Designing a Minibinder for a DUF6036 Nucleotidyltransferase

A protein surface that mixes nonpolar and charged side chains poses a double problem: a binder must cover the greasy groups closely without stranding the charges away from water. The site considered here, formed mainly by strands and loops of a DUF6036 family nucleotidyltransferase from Roseivirga pacifica, was such a surface. All structures and outcomes below were computed, not measured.

Target sequence: MNNLFNPDFIDFLTCFNRFGVKYILVGGYSVVLHGYPRTTGDMDLWTECSKENYGSIVRAFDCFDLPVFDMTEDNFLDTENLNVFRFGRPPVAIDLITKVTGLDFASAWNRKEVASFEGLSVNYLHLSDLKTTKLATGRPKDINDLQNLE

Starting binder sequence: RRHMRDISLAEAARLLASGEMRLEDLEGTDFEDLIELLDALDPDIEAYAVYRRGDGYVVTIRLRDGRSYRQFVPDEDR

A model of the two together, with the target as the first chain:
Amino acid sequence: MNNLFNPDFIDFLTCFNRFGVKYILVGGYSVVLHGYPRTTGDMDLWTECSKENYGSIVRAFDCFDLPVFDMTEDNFLDTENLNVFRFGRPPVAIDLITKVTGLDFASAWNRKEVASFEGLSVNYLHLSDLKTTKLATGRPKDINDLQNLE
Amino acid sequence: RRHMRDISLAEAARLLASGEMRLEDLEGTDFEDLIELLDALDPDIEAYAVYRRGDGYVVTIRLRDGRSYRQFVPDEDR
């Protein structure tokens, strides 16, 4: 029953939950969780941009056996110049996102939805916030997603 | 320092993993093409990270045989 998330994504999110990482699933997986099926290849995680959450992420990466490489506390917190970090442990590819145009993390965190898959809690964007992100980017696939999420 | 114009992603992945091609040969690739290339290296890659820095990308790769690569890949001149 896990054809939505492959086992490596489940393991990754298990580690994130174990160490209390504050994250919200965005992008293609959040569209699928709202009931519009589509192909999605990577997992986009909007993380709270804070010193405490960076520390939790580092511990979660160690749990998943994924090096943080050159992602430091300083560049993680520097949302003016950097706001996406791509990591991979094939076949898993993950984008850690520290800024989402049009949204505030604390507000989105309070509105977030939670799904459960075999005991794993997954935080994902509230539908209204998801629509806000699609309007802000305006790419053809985003407009298509928006039309199907009504 | 050459673009991967006429080579498949699978061939590029094998050449990177074997050490016959260096990450600087990816100069000018955008973020999405770079991620596709790294996914094509899947059989030999243990882990990787990519992020935008200034006018290029920082790319770090750890291979299953213990080799590691770290490279700044500048944007292509226009």
């Amino acid at each position: 029953m896990n054809n939505l998330f492959n086992p490596d994504f489940i393991d990754f999110l298990t580690c994130f939950n174990r160490f209390g990482v504050k994250y919200i699933l965005v992008g293609g997986y959040s569209v699928v969780l709202h009931g519009y099926p589509r192909t999605t290849g990577d997992m986009d995680l909007w993380t709270e941009c804070s010193k405490e959450n960076y520390g939790s992420i580092v511990r979660a990466f160690d749990c998943f056996d994924l090096p943080v490489f050159d992602m430091t506390e300083d560049n993680f917190l520097d949302t003016e110049n950097l706001n996406v970090f791509r990591f991979g442990r094939p076949p898993v590819a993950i984008d850690l996102i520290t800024k989402v145009t049009g949204l505030d993390f604390a507000s989105a965190w309070n509105r977030k939805e939670v799904a459960s898959f075999e005991g794993l809690s997954v935080n994902y964007l509230h539908l209204s916030d998801l629509k806000t992100t699609k309007l802000a980017t305006g790419r053809p696939k985003d407009i298509n997603d928006l039309q199907n999420l009504e | 320092r050459r673009h991967m114009r006429d080579i498949s992603l699978a061939e590029a992945a094998r050449l990177l993993a074997s050490g016959e091609m260096r990450l600087e040969d990816l100069e000018g690739t955008d973020f999405e093409d770079l991620i596709e290339l790294l996914d094509a290296l899947d059989p030999d890659i243990e882990a990787y990270a990519v992020y935008r820095r200034g006018d290029g990308y920082v790319v770090t790769i750890r291979l299953r045989d213990g080799r590691s690569y770290r490279q700044f890949v500048p944007d292509e001149d226009r």

The 78-residue starting binder had no well-defined placement on the target. Each step applied mutations to the template, meaning the best design so far, and was judged against it.

Step 1. Were the binder to take on V73I, the predicted result would be essentially no change in binding. The mutation added a methylene group in the third strand, but the isoleucine made no consistent contact with the target. The starting design remained the template.

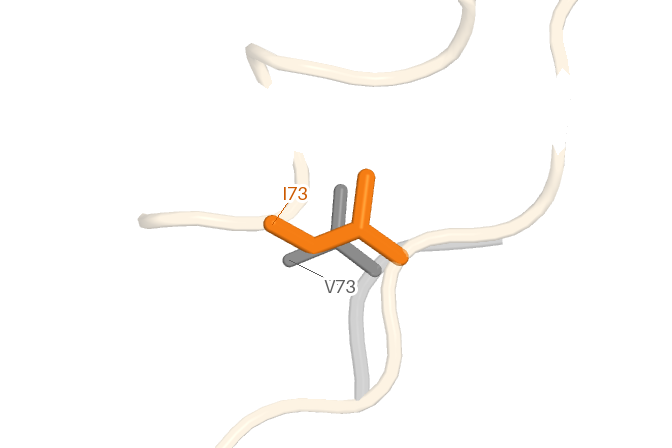
Binder mutation V73I, with the old side chain gray and the new one orange; target residues, blue in these close-ups, are too distant to appear. Dashes in these pictures mark polar contacts in a single prediction; the text counts only contacts that most of the models share.

Step 2. With I35V, I45R and R62M installed, the design was predicted to be an inferior binder. These shortened a side chain in the second helix, put a charge in a loop and removed one from the second strand. Neither template nor variant docked reliably, so contacts offered no explanation. The mutations were dropped.

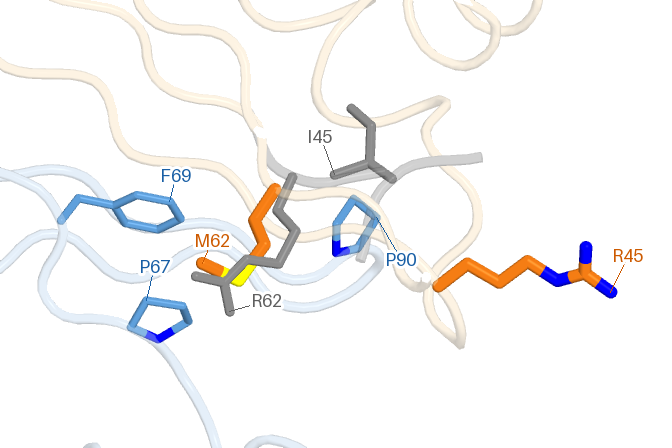
Binder mutations R62M and I45R, with target P67, F69 and P90.

Step 3. Modeling suggested that, upon mutation to I35E, E46P and Y48L, the binder lost affinity. Again there was no dependable pose to inspect. Proline lacks a backbone NH and often disturbs strands, so E46P in the first strand was a plausible, though unproven, culprit. None was kept.

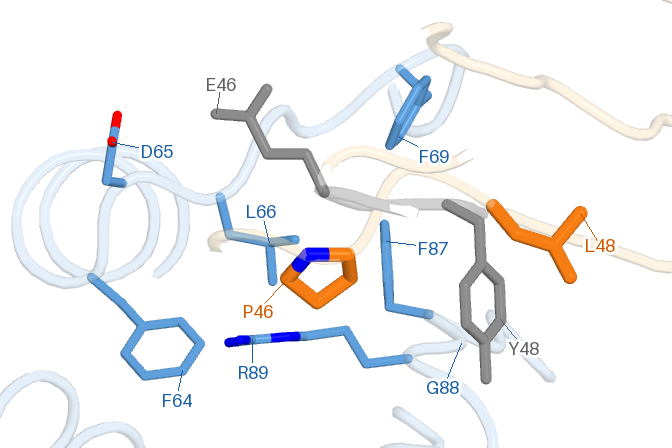
Binder mutations Y48L and E46P, with target residues including L66, F69, F87 and G88.

Step 4. The T60S/D75E variant was predicted to bind more strongly than the template, and replaced it. A defined pose now emerged, in which binder S60, on the second strand, lay against target F69 and hydrogen-bonded to target D70. Binder E75, in a loop, found no lasting partner. Serine keeps threonine's hydroxyl without its methyl group, which may have made room for the target's ring, although the two mutations were not separated.

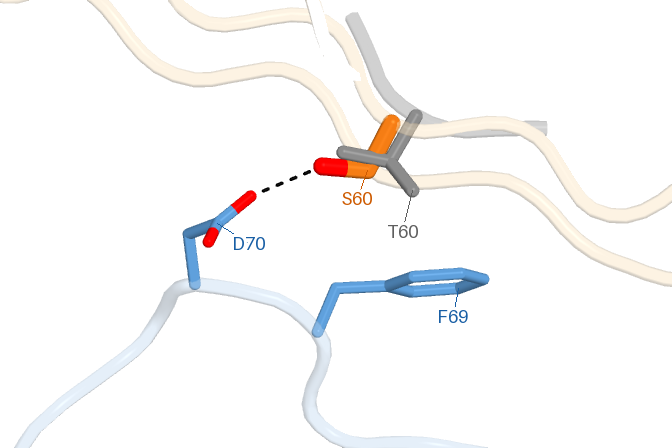
Binder mutation T60S, with target F69 and D70.

Step 5. Y48L and R70K together made predicted binding weaker and were rejected. In the template, binder Y48 rested on target R86 and G88, with a backbone hydrogen bond to G88, while binder R70, on the third strand, formed a salt bridge with target D70. The variant had no clear pose. Leucine lacks tyrosine's flat ring and lysine lacks arginine's forked guanidinium, so either contact could have suffered.

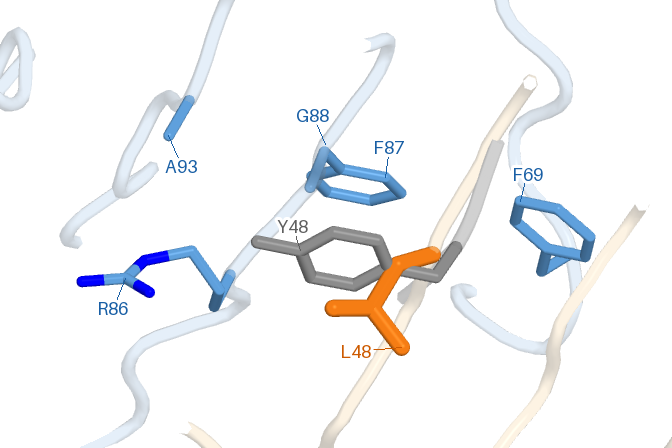
Binder mutation Y48L, superimposed on the template's pose, with target residues including R86, F87 and G88.

Step 6. A49K and R62M, within the binding region, strongly disfavored binding in the model and were discarded. Binder A49, on the first strand, had fitted against target F69 and F87, and binder R62 against target P67 and F69. The variant no longer settled on the target. A long, charged lysine probably suited the space between two aromatic rings poorly, though R62M may have contributed.

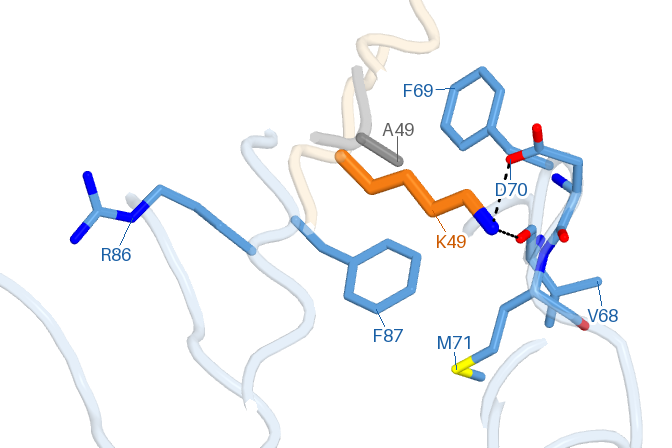
Binder mutation A49K, with target residues including F69, D70 and F87.

Step 7. Were the binder to take on D42L, I45L and A47Y, the expected result would be a loss of binding. Binder D42, in the second helix, and I45, in the following loop, had both touched target P90, while binder A47 sat on target P67 and F69. The variant's placement became uncertain, perhaps because tyrosine needed much more room than alanine's methyl group. The template stood.

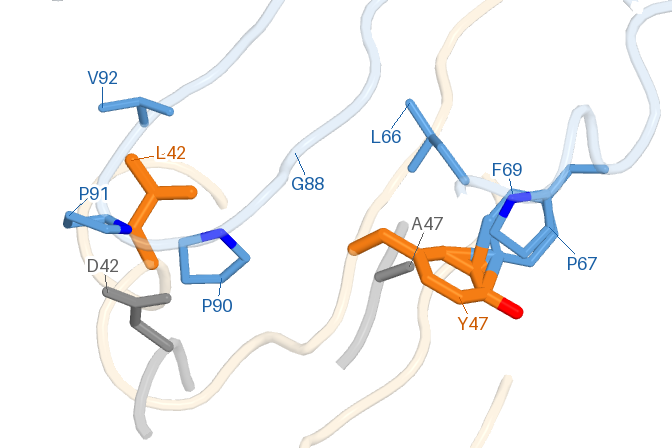
Binder mutations A47Y and D42L, with target residues including P67, F69 and P90.

Step 8. With D42L and A47L installed, the design was modeled as an inferior binder and set aside. Binder I45 was untouched this time, yet the pose that had placed these positions on target P90, P67 and F69 again gave way. Nonpolar character alone was evidently insufficient, although the shared D42L kept the blame from falling solely on position 47.

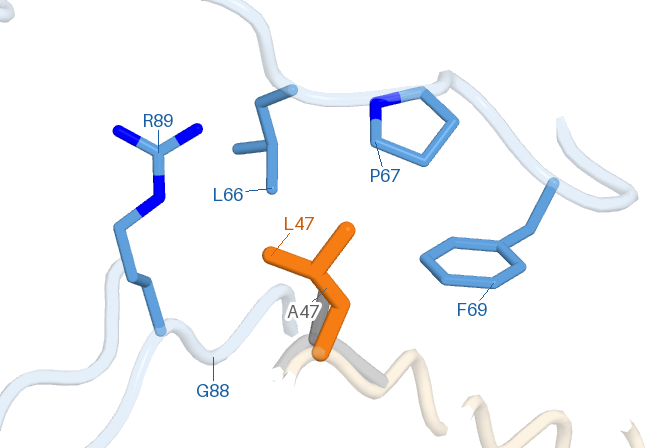
Binder mutation A47L, with target residues including L66, P67 and F69.

Step 9. Modeling suggested that, upon mutation to I45V, Y48H and A49Y, the binder lost a great deal of affinity. No reliable pose preserved the contacts of binder I45 with target P90, Y48 with target R86 and G88, or A49 with target F69 and F87. As in step 6, a large loss accompanied a large residue at position 49, suggesting crowding. All three were dropped.

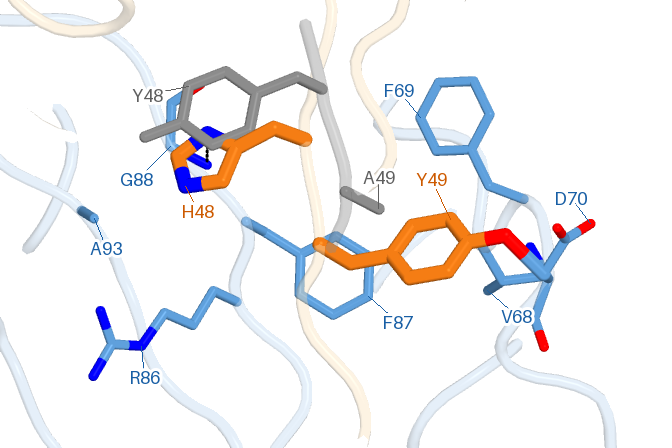
Binder mutations A49Y and Y48H, with target residues including F69, R86, F87 and G88.

Step 10. The F72W variant was predicted to bind on par with the template, which was retained. Neither ring at this third-strand position engaged the target consistently, so the larger indole apparently had nothing extra to cover.

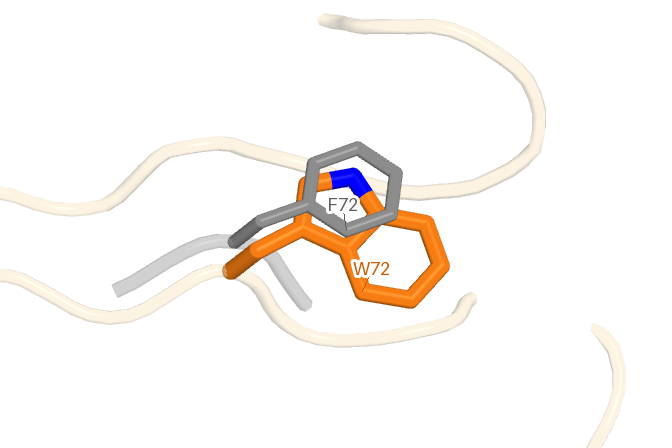
Binder mutation F72W, with no target residue near enough to draw.

Step 11. R64Y made computed binding weaker and was not kept. Binder R64, in a loop, had only grazed target P90, yet the variant lacked a clear pose. So slight a contact did not explain the loss; the missing charge or an altered loop might have mattered.

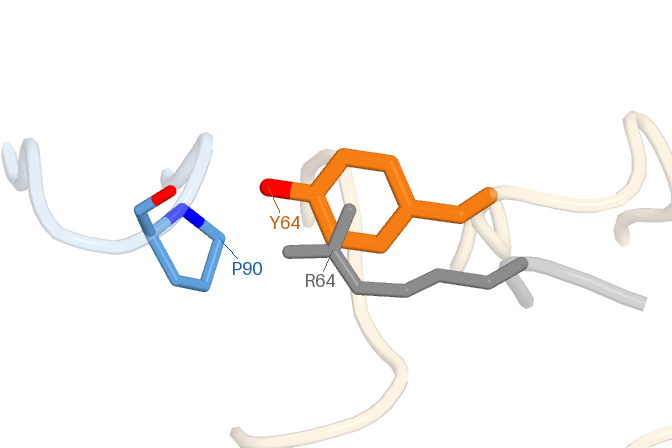
Binder mutation R64Y, overlaid on the template's pose, with target P90.

Step 12. D30S, I35L and D42A, in and just before the second helix, favored binding in the model and gave the new template. Binder position 30 stayed clear of the target, L35 lay on target R86 as isoleucine had, and A42 kept the contact with target P90. Alanine may have met the proline ring without aspartate's charge or the bulk of the leucine tried earlier, but its contribution was not isolated.

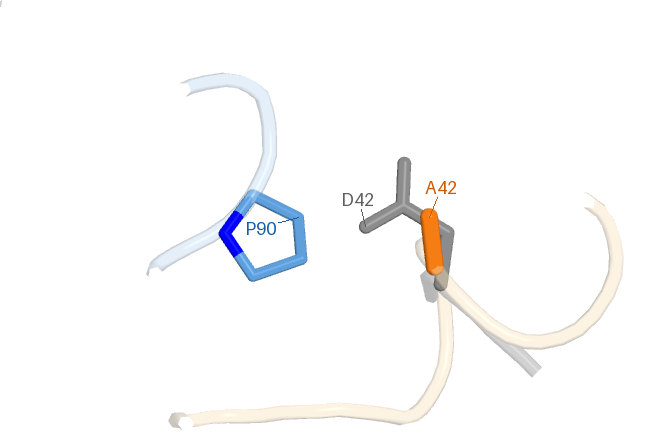
Binder mutation D42A, with target P90.

Step 13. Were the binder to take on Y48F, S60L and R70I, the predicted result would be a severe loss of binding. Binder Y48 had by now spread across target R86, F87, G88 and P90, while binder S60 and R70 both made polar bonds to target D70. The variant lost its defined pose and was rejected. Replacing both partners of that carboxylate with hydrocarbon was a likely cause, though tyrosine's hydroxyl disappeared too.

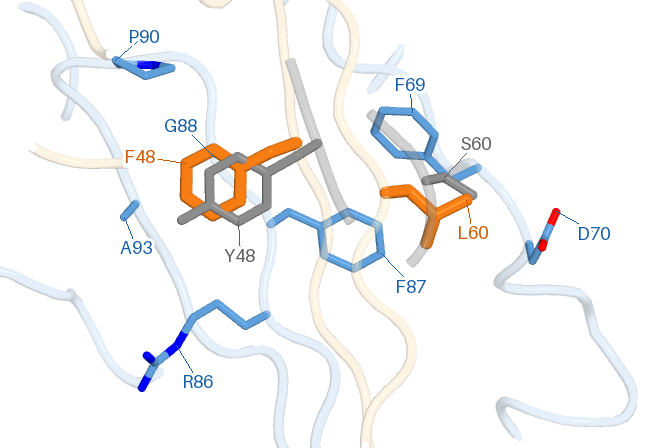
Binder mutations Y48F and S60L, with target residues including F69, D70, R86 and G88.

Step 14. With A10E, F31Y and L63F installed, the design was predicted to be a superior binder and became the template. Binder E10, in the first helix, and F63, in the second strand, remained off the interface, while Y31, in the second helix, newly brushed target R86. Meanwhile binder S60 lost its hydrogen bond to target D70, and binder E46 approached the like-charged target D65. These contacts did not account well for the gain.

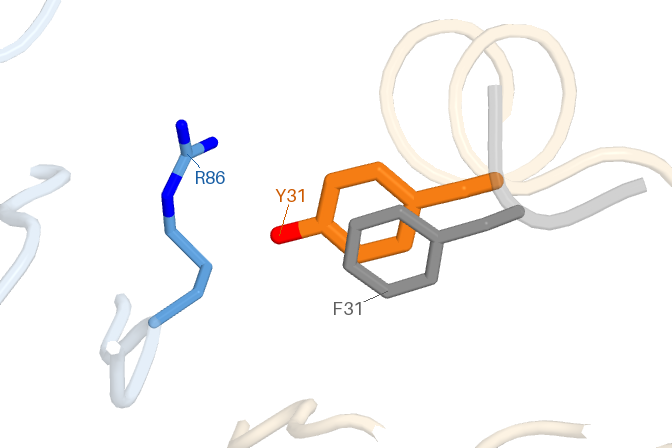
Binder mutation F31Y, with target R86.

Step 15. Modeling suggested that, upon mutation to A49S, the binder retained its affinity. Serine nestled against target F69 and F87 as alanine had. Set beside the lysine and tyrosine variants, this implied that small size mattered more here than strictly nonpolar character. The template kept alanine.

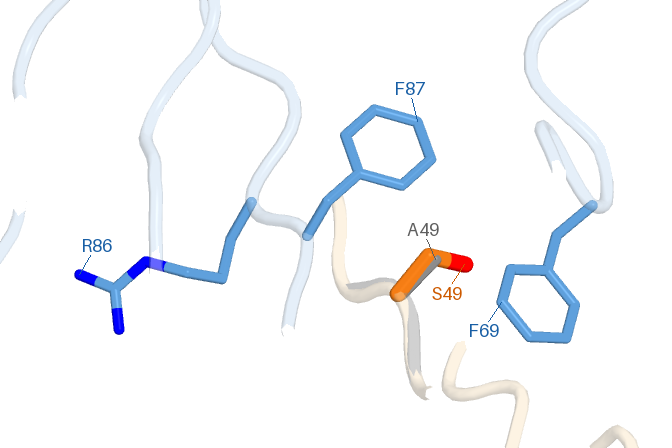
Binder mutation A49S, with target F69, R86 and F87.

Step 16. The R70W variant was expected to bind about as well as the template, which stayed unchanged. Tryptophan still lay against target D70 but exchanged the salt bridge for a hydrogen bond, and binder R62 regained contact with target F69. A neutral donor thus seemed an adequate substitute for arginine's charge.

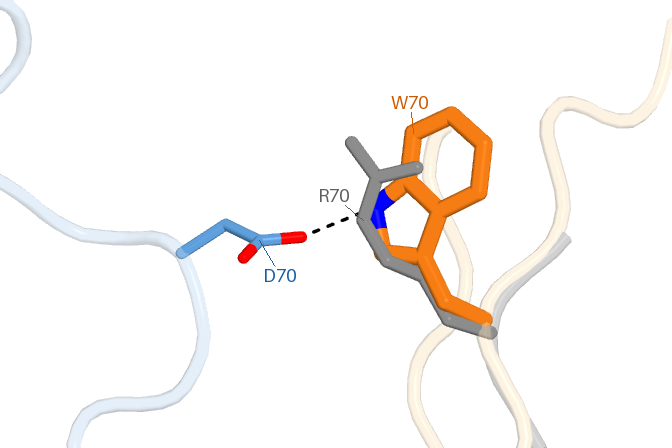
Binder mutation R70W, with target D70.

Step 17. A47I, V58Y and R62E made predicted binding weaker, and none was kept. Binder I47 added target L66 and R89 to alanine's partners, P67 and F69. On the second strand, binder Y58 lost valine's faint contact with target D70, and E62 touched target F69 instead of P67. Binder Y48 gained a hydrogen bond to target R86 but left F87, binder R53 reached target L82, and binder E46 moved away from target D65. The bulkier isoleucine may have shifted the first strand, so that new contacts came at the expense of fit.

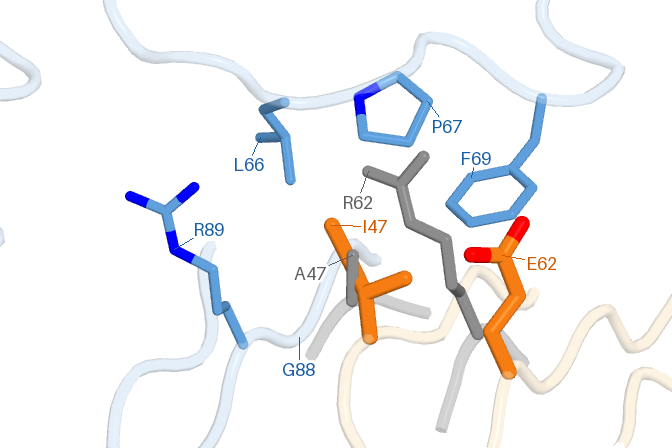
Binder mutations A47I and R62E, with target L66, P67, F69, G88 and R89.

Step 18. Y69E, in the binder's third strand, favored binding in the model and was adopted. Neither tyrosine nor glutamate made a persistent target contact, and the only change noted at the interface was that binder Y48 no longer touched target P90. The contacts left this gain unexplained.

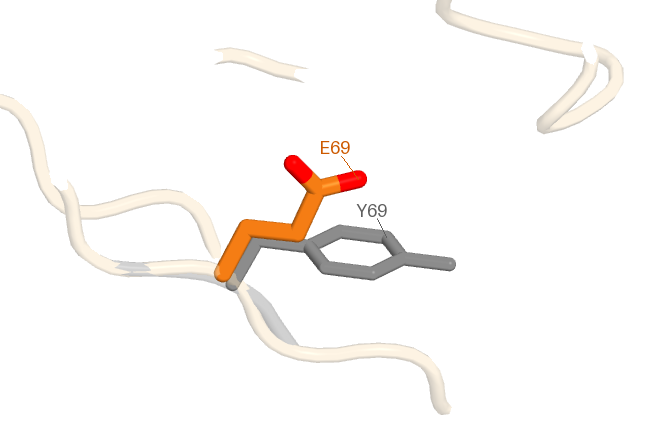
Binder mutation Y69E, with no target residue close enough to show.

The step 18 design was the best overall, with a well-defined interface and far better predicted binding than the start. It carried A10E, D30S, F31Y, I35L, D42A, T60S, L63F, Y69E and D75E.

Final binder sequence: RRHMRDISLEEAARLLASGEMRLEDLEGTSYEDLLELLDALAPDIEAYAVYRRGDGYVVSIRFRDGRSERQFVPEEDR

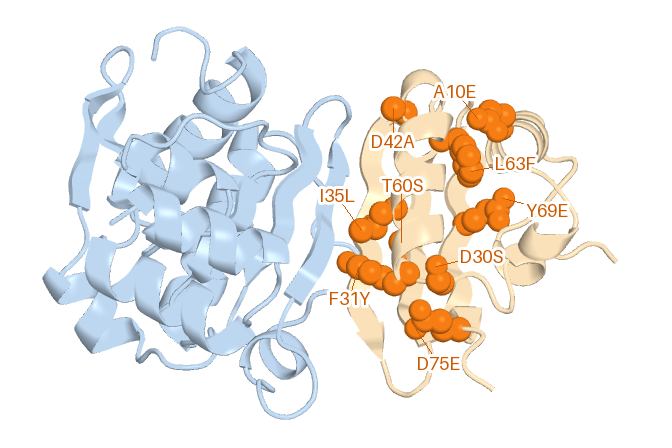
The final complex, with the target pale blue, the binder pale orange and side chains that differ from the start as orange spheres.

The predictions favored an interface built on the binder's first strand, with backbone hydrogen bonds from Y48 to target G88 and from V50 to target R86. Binder Y48 covered target R86, F87 and G88, and binder Y51 lay on target D70, L82 and F85. Small side chains suited the surface around target F69: alanine at binder position 47, alanine or serine at 49, and serine at 60. Target D70 appeared to want hydrogen-bond donors, supplied in the final design by binder S60 and R70, with tryptophan an acceptable alternative at 70. Around this core, binder L35 met target R86, A42 and I45 met target P90, and R62 met target P67.

The predictions argued against bulk at binder positions 47 and 49, leucine at 42, replacing Y48 or R62, and stripping target D70 of its polar partners, although each of these was tested only alongside other mutations. Among single mutations, R64Y was disfavored and Y69E favored, so positions with little or no target contact also influenced predicted binding.